The target is the translesion error-prone DNA polymerase V autoproteolytic subunit from Chitinophaga.

Target sequence: MRIVARQDGLQFYAIEETENLPLPYISTPVKAGFPSPAQDFMEEDIDLVAFLGMNKPSVYVVRVDGNSMQDEHVPDNSYLVVDRSLKPQPHDIVVAVLNGEFTVKTLVKSTAGWMLYPANAMYNPIIIREGDDFQVWGVVAQVIIDRKEMRKRH

Starting minibinder sequence: STEEVRERIRETLREDARANDRYRDQIAAFEAAGDREGLRRAQREQREMRRRYDDELAELYARL

A model of the two together, with the target as the first chain:
Amino acid sequence: MRIVARQDGLQFYAIEETENLPLPYISTPVKAGFPSPAQDFMEEDIDLVAFLGMNKPSVYVVRVDGNSMQDEHVPDNSYLVVDRSLKPQPHDIVVAVLNGEFTVKTLVKSTAGWMLYPANAMYNPIIIREGDDFQVWGVVAQVIIDRKEMRKRH
Amino acid sequence: STEEVRERIRETLREDARANDRYRDQIAAFEAAGDREGLRRAQREQREMRRRYDDELAELYARL
Repeated sequence: MRIVARQDGLQFYAIEETENLPLPYISTPVKAGFPSPAQDFMEEDIDLVAFLGMNKPSVYVVRVDGNSMQDEHVPDNSYLVVDRSLKPQPHDIVVAVLNGEFTVKTLVKSTAGWMLYPANAMYNPIIIREGDDFQVWGVVAQVIIDRKEMRKRH
Repeated sequence: STEEVRERIRETLREDARANDRYRDQIAAFEAAGDREGLRRAQREQREMRRRYDDELAELYARL
């Protein structure tokens, strides 16, 4: 991955062409209790790169810088898998540019036009007004949280 | 000046967004038509275009 920008508390990484990463997994769902040892054991591969969508040239990784994001929906030091090939839909989490500034918000459609909700819905929405320079840069497809890094911050 | 760099960043982001929309629509059309050669060509061109805009933006941000 190659860093392409640092702006507004976000670090943007372009993904070079990526090989598949097949990993073994058990295809039968594991119940909350113990799996039965008498059941058929099925071992398959999952291509984690394909599952996360990271084998697409339209996909970027966006790291949230802990010093600049106020929203609680996207924790500090989380990684966003952002797909620029996706057409934005209402209720998507998006990386947007509003008046030259990047932001991560939930996209909402209203009768008044587009609105941007903080990823944490506890804050007031931002109404996109006529004359705003607004664009959706990409749609967040996955949020990756490093649980070990979360423990270090506590 | 710093404001000139910021204005160029905004313009570059708008150009990037327009190009991204064009390639998205073109790729979807090739997929729907089953045109594998057109799809590969369009995807390669999109990657090259994105790399150029990414490099330009990286240079502009470094000047702030």

However plausible, the structures and binding effects described here are computed predictions, not measurements.

Problem: Might changing N to Y at binder position 20 be expected to weaken binding relative to the reference, the best design so far (initially the starting binder)?

Solution: Yes, far poorer binding is expected. N20 rests against target R84 and hydrogen-bonds to its backbone, whereas the mutant cannot be placed reliably. Tyrosine may be too large to replace the small amide.

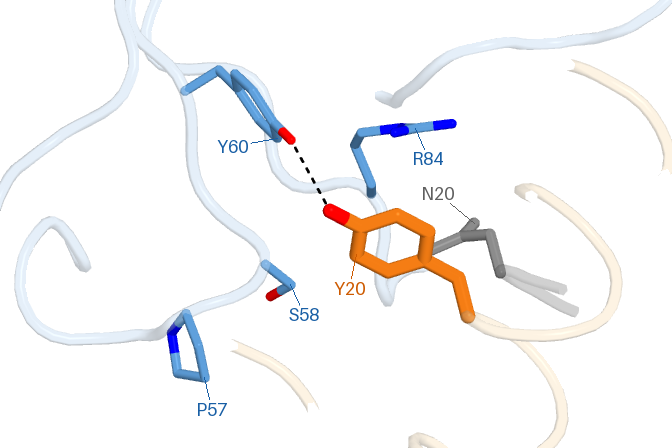
N to Y at position 20 near target P57, S58, Y60 and R84, with the old side chain gray, the new orange and target residues blue. In every panel, a dashed line is a polar contact in that particular model; a bond that most other predictions lack is treated as absent in the text.

Problem: Does A to S at position 17 hurt predicted binding?

Solution: No, it is essentially unchanged. Alanine grazes target Q135, and serine makes fuller contact without evident benefit. The reference keeps alanine.

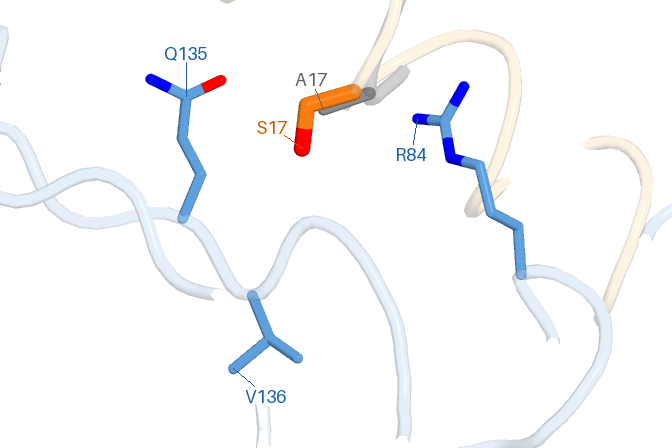
A to S at position 17, with target R84, Q135 and V136.

Problem: With N to K at position 20 and Y to F at position 61, is the mutant predicted to be a stronger binder than the reference, or a weaker one?

Solution: A far weaker one. No dependable pose emerges. N20 originally bonds to target R84's backbone, and Y61 lies against target Q7 and F102. Lysine might be repelled by R84, but neither change is tested alone.

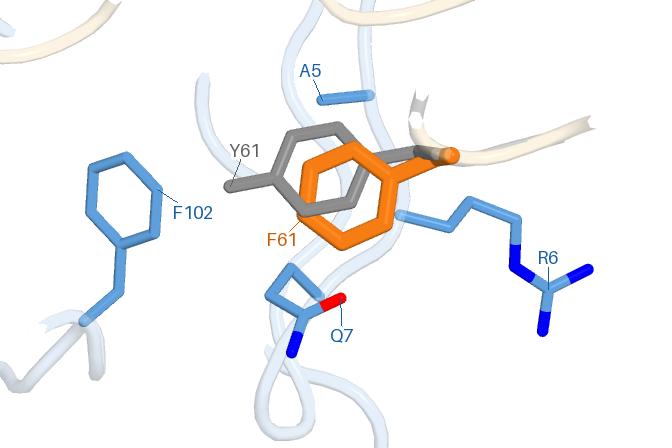
Y to F at position 61, overlaid on the earlier pose, with target A5, R6, Q7 and F102.

Problem: Does the mutant with D to W at position 16 lose predicted affinity?

Solution: Yes, a great deal. D16 forms a salt bridge with target R84, while the mutant's placement is uncertain. Losing the charge, adding bulk or both could be responsible.

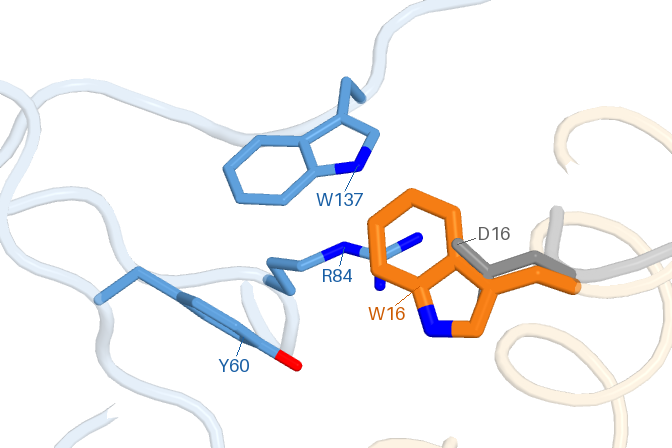
D to W at position 16, overlaid on the earlier pose, with target Y60, R84 and W137.

Problem: Might the mutant with R to W at position 50 be expected to bind more poorly?

Solution: No, it is expected to bind better, and becomes the reference. R50 bonds to target P57's backbone and touches S58 and Y60, but sits near the similarly charged target R84. Tryptophan lies against target P57, S58, R84 and S85. The binder shifts, and its R51 loses a salt bridge to target E16. Relieved repulsion and broad ring contact probably outweigh the lost bonds.

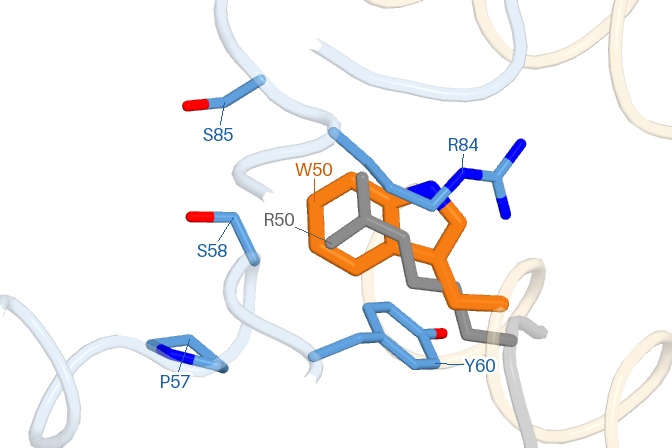
R to W at position 50, with target P57, S58, Y60, R84 and S85.

Problem: Does E to Q at position 11 hurt modelled binding?

Solution: No, it stays about the same. Neither side chain consistently touches the target, so the charge seems unimportant. The reference stands.

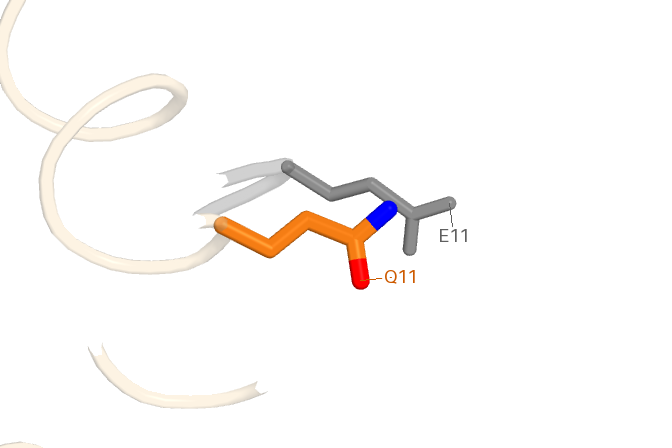
E to Q at position 11, with no target residue close enough to draw.

Problem: Which better describes the mutant with R to L at position 24: stronger predicted binding than the reference, or weaker?

Solution: Stronger, and the change is kept. R24 bonds to target L86's backbone and touches P88, whereas leucine settles against target S85 and L86. This loop appears to favor nonpolar contact over a hydrogen bond.

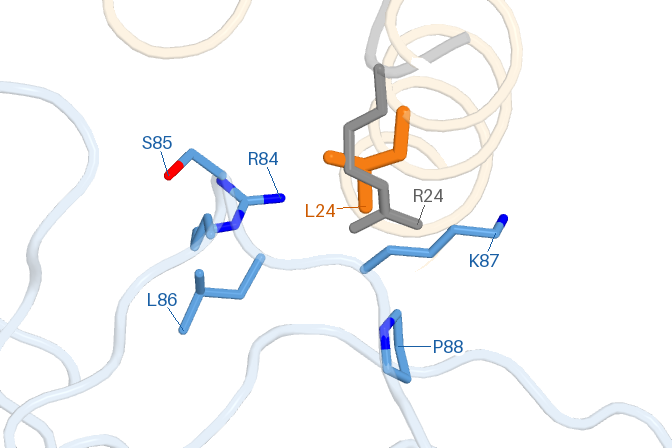
R to L at position 24, with target R84 through P88.

Problem: Is predicted affinity lost with R to A at position 47 and E to R at position 48?

Solution: No, it rises, and both changes enter the reference. Alanine gives up R47's contact with target P57, and position 48 has no lasting contact either way. Binder R51, however, gains hydrogen bonds to target Y60 and the P57 backbone. The benefit may be indirect and cannot be assigned to either change.

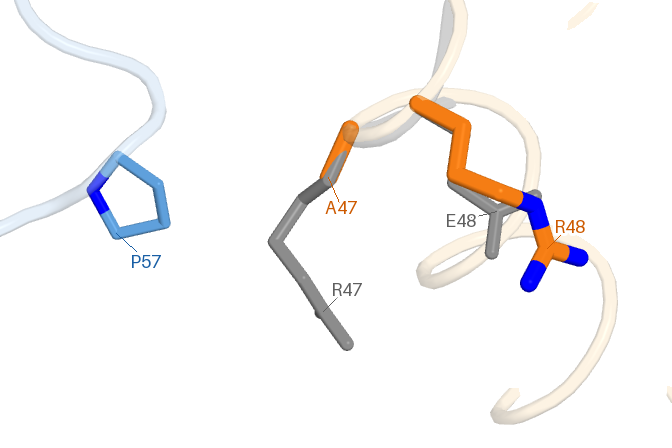
R to A at position 47 and E to R at position 48, with target P57.

Problem: Might D to I at position 54 be expected to weaken binding?

Solution: Yes, much poorer binding is expected. D54 touches target A14 and hydrogen-bonds to target Y60. Isoleucine cannot make that bond and meets target A5 in a shifted pose. Despite new contacts elsewhere, binder R10 loses its links to target D8 and G100. Aspartate may hold the binder in register.

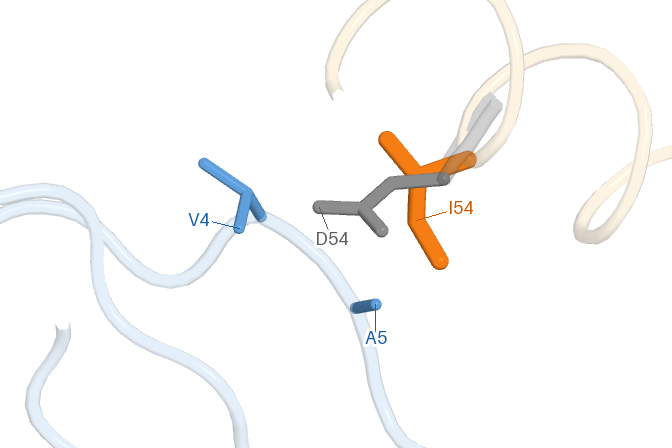
D to I at position 54, the old binder overlaid on the new pose, with target V4 and A5.

Problem: Does L to N at position 24 hurt predicted binding?

Solution: Yes, it does. Asparagine still touches target S85 and adds a bond to the R84 backbone, but leaves L86. Binder R10 and L13 also lose contacts. As with arginine, a hydrogen bond here seems worth less than leucine's nonpolar fit.

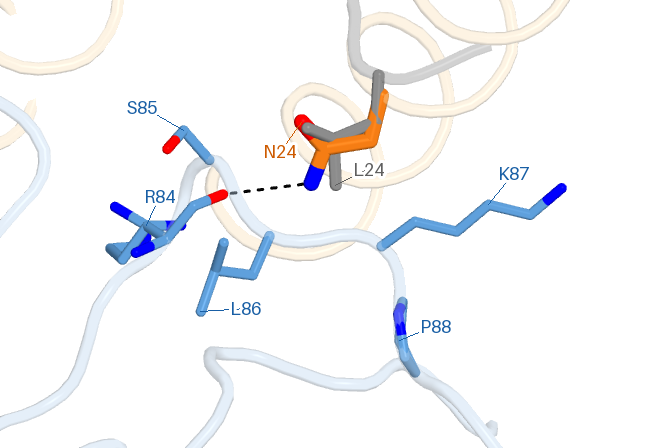
L to N at position 24, with target R84 through P88.

Problem: Do D to W at position 55 and Y to F at position 61 give a stronger predicted binder, or a weaker one?

Solution: Neither; it is comparable, and the reference stands. D55's salt bridge to target R2 disappears, while the ring at 61 keeps target I3 and A5 but loses R6. The bridge and the tyrosine hydroxyl look dispensable, at least together.

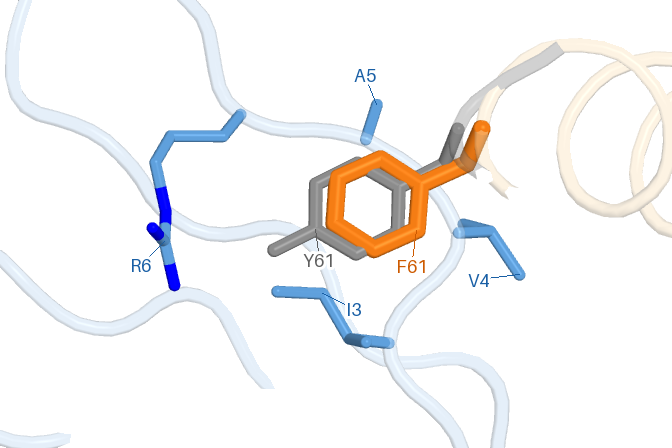
Y to F at position 61, with target I3 through R6.

Problem: Does the mutant with L to I at position 13 lose computed affinity?

Solution: No, it is preserved, and the reference keeps leucine. Both isomers touch target Q7 and F102, with isoleucine trading A5, F12 and W137 for V97. Elsewhere, new hydrogen bonds from binder Y61 may offset the links that binder R10 loses.

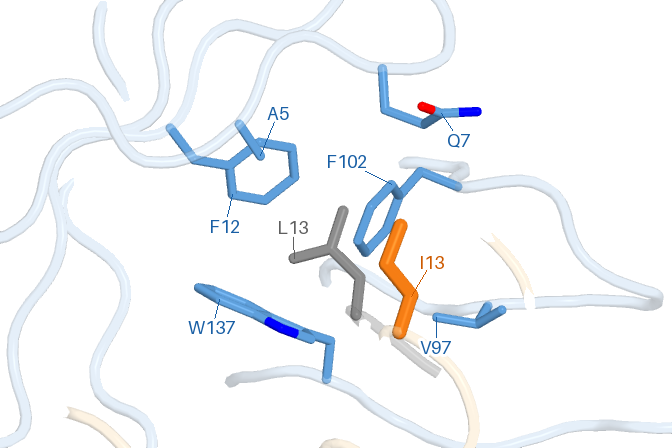
L to I at position 13, with target A5, Q7, F12, V97, F102 and W137.

Problem: Might poorer binding be expected from R to L at position 6 plus D to S at position 55?

Solution: No, similar binding is expected, and neither change is kept. Position 6 bonds to target Q7 through its backbone, which leucine does too. The bridge from position 55 to target R2 again vanishes without apparent cost.

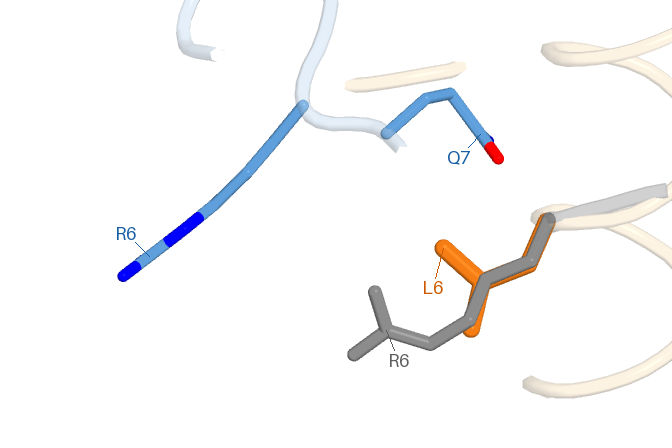
R to L at binder position 6, with target R6 and Q7.

Problem: Does R to K at position 14 hurt predicted binding?

Solution: No, it is essentially unchanged. Lysine preserves the positive charge and the salt bridge to target D133, and also touches V97. Arginine stays in the reference.

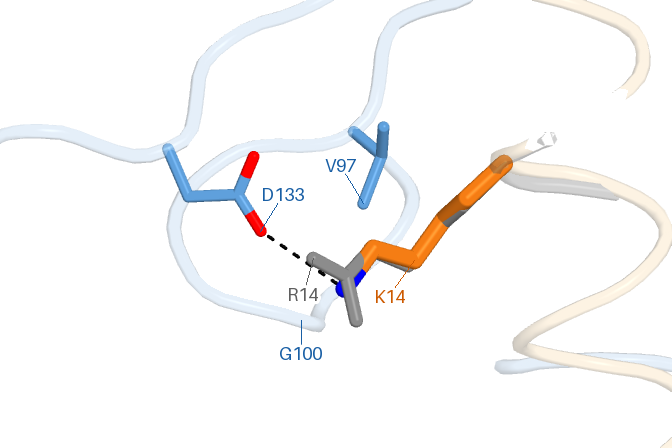
R to K at position 14, with target V97, G100 and D133.

Problem: Is the mutant with R to Y at position 14 and N to Y at position 20 modelled as a stronger binder, or a weaker one?

Solution: A far weaker one. R14 pairs with target D133 and N20 with target R84's backbone, but the mutant has no trustworthy pose. Tyrosine at 20 is already damaging alone, so the effect at 14 remains unknown.

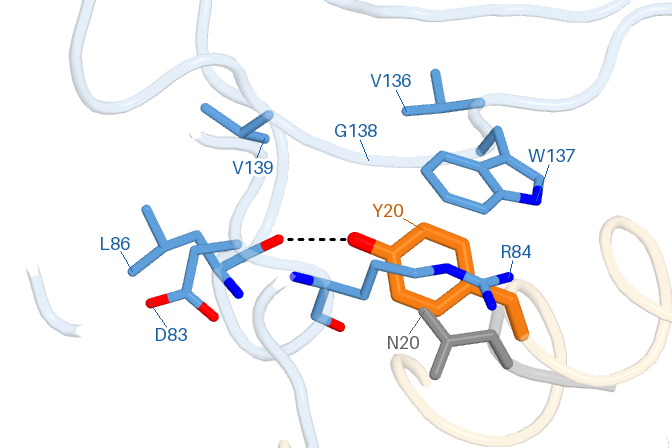
N to Y at position 20, with target residues including R84, L86 and W137.

Problem: Does D to L at position 21 cost predicted affinity?

Solution: Yes, it falls. D21 only brushes target Q135, while leucine presses against P88, Q135 and V136. These added contacts do not explain the loss.

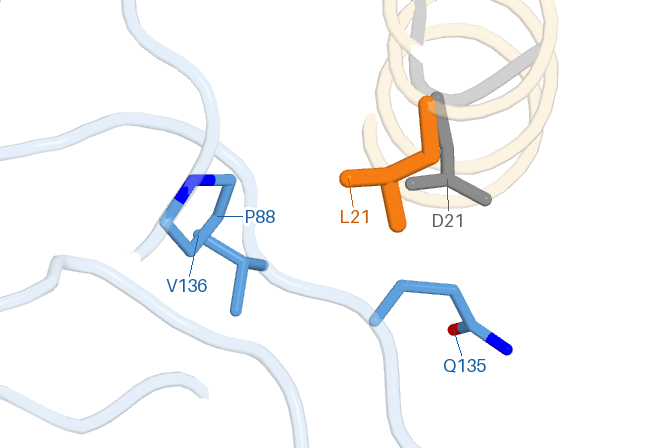
D to L at position 21, with target P88, Q135 and V136.

Problem: Might D to Y at position 54 with L to Y at position 57 be expected to weaken binding?

Solution: Yes, far poorer binding is expected. Position 54 keeps target A14 but loses its bond to target Y60, which Y57 now touches alongside target V4. Binder R51 also loses its bonds to target P57 and Y60. The rings may crowd this polar network, though their separate effects are unknown.

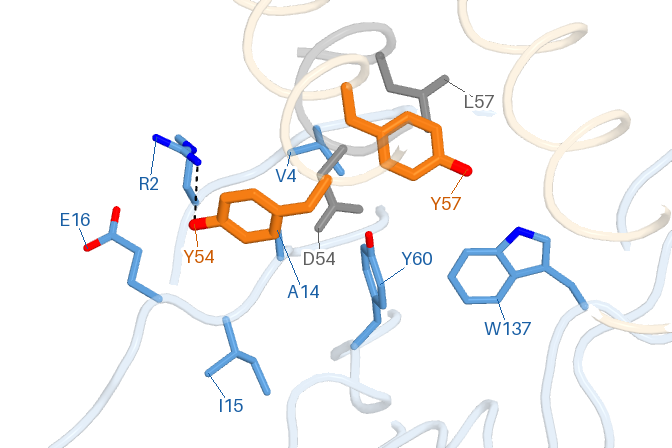
D to Y at position 54 and L to Y at position 57, with target residues including V4, A14 and Y60.

Problem: Does D to R at position 54 hurt predicted binding?

Solution: Yes, severely. Arginine meets target V4 instead of A14 and Y60, the binder moves, and its R10 lets go of target D8 and G100. Every replacement tried at 54 loses the Y60 hydrogen bond, suggesting that a short acceptor matters here.

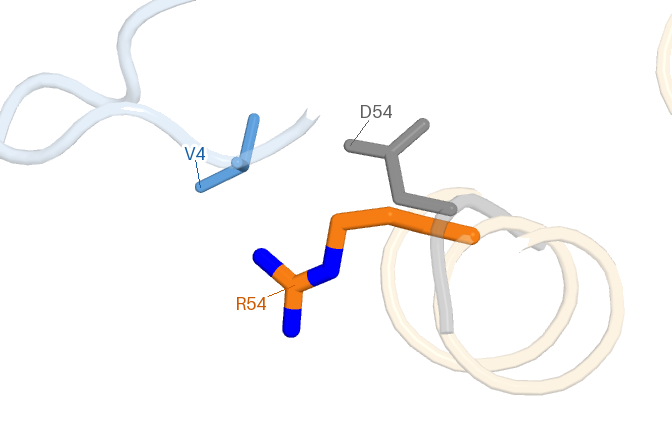
D to R at position 54, the old binder overlaid on the new pose, with target V4.

The best design, predicted to bind far better than the start, carries R to L at position 24, R to A at position 47, E to R at position 48 and R to W at position 50.

Final sequence: STEEVRERIRETLREDARANDRYLDQIAAFEAAGDREGLRRAQREQARMWRRYDDELAELYARL

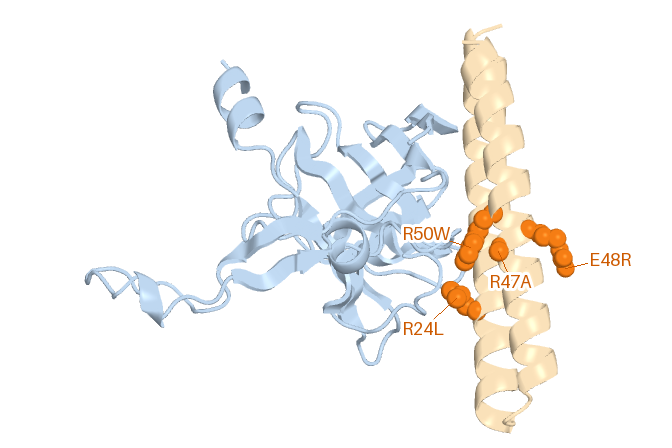
The final complex, with the target pale blue, the binder pale orange and changed side chains as orange spheres.

The predictions favor a binder that surrounds target R84 with an acid at 16, a small amide at 20 and an uncharged aromatic at 50, while leucine at 24 covers the adjoining loop. At target Y60, they favor aspartate at 54, with binder R51 also hydrogen-bonding. Position 13 accepts leucine or isoleucine against target F102, and position 14 accepts arginine or lysine opposite target D133. Positions 6, 11, 17, 55 and 61 appear tolerant of the changes tried.

The predictions argue against large rings at 16 or 20, arginine at 50, arginine or asparagine at 24, leucine at 21, and replacing D54.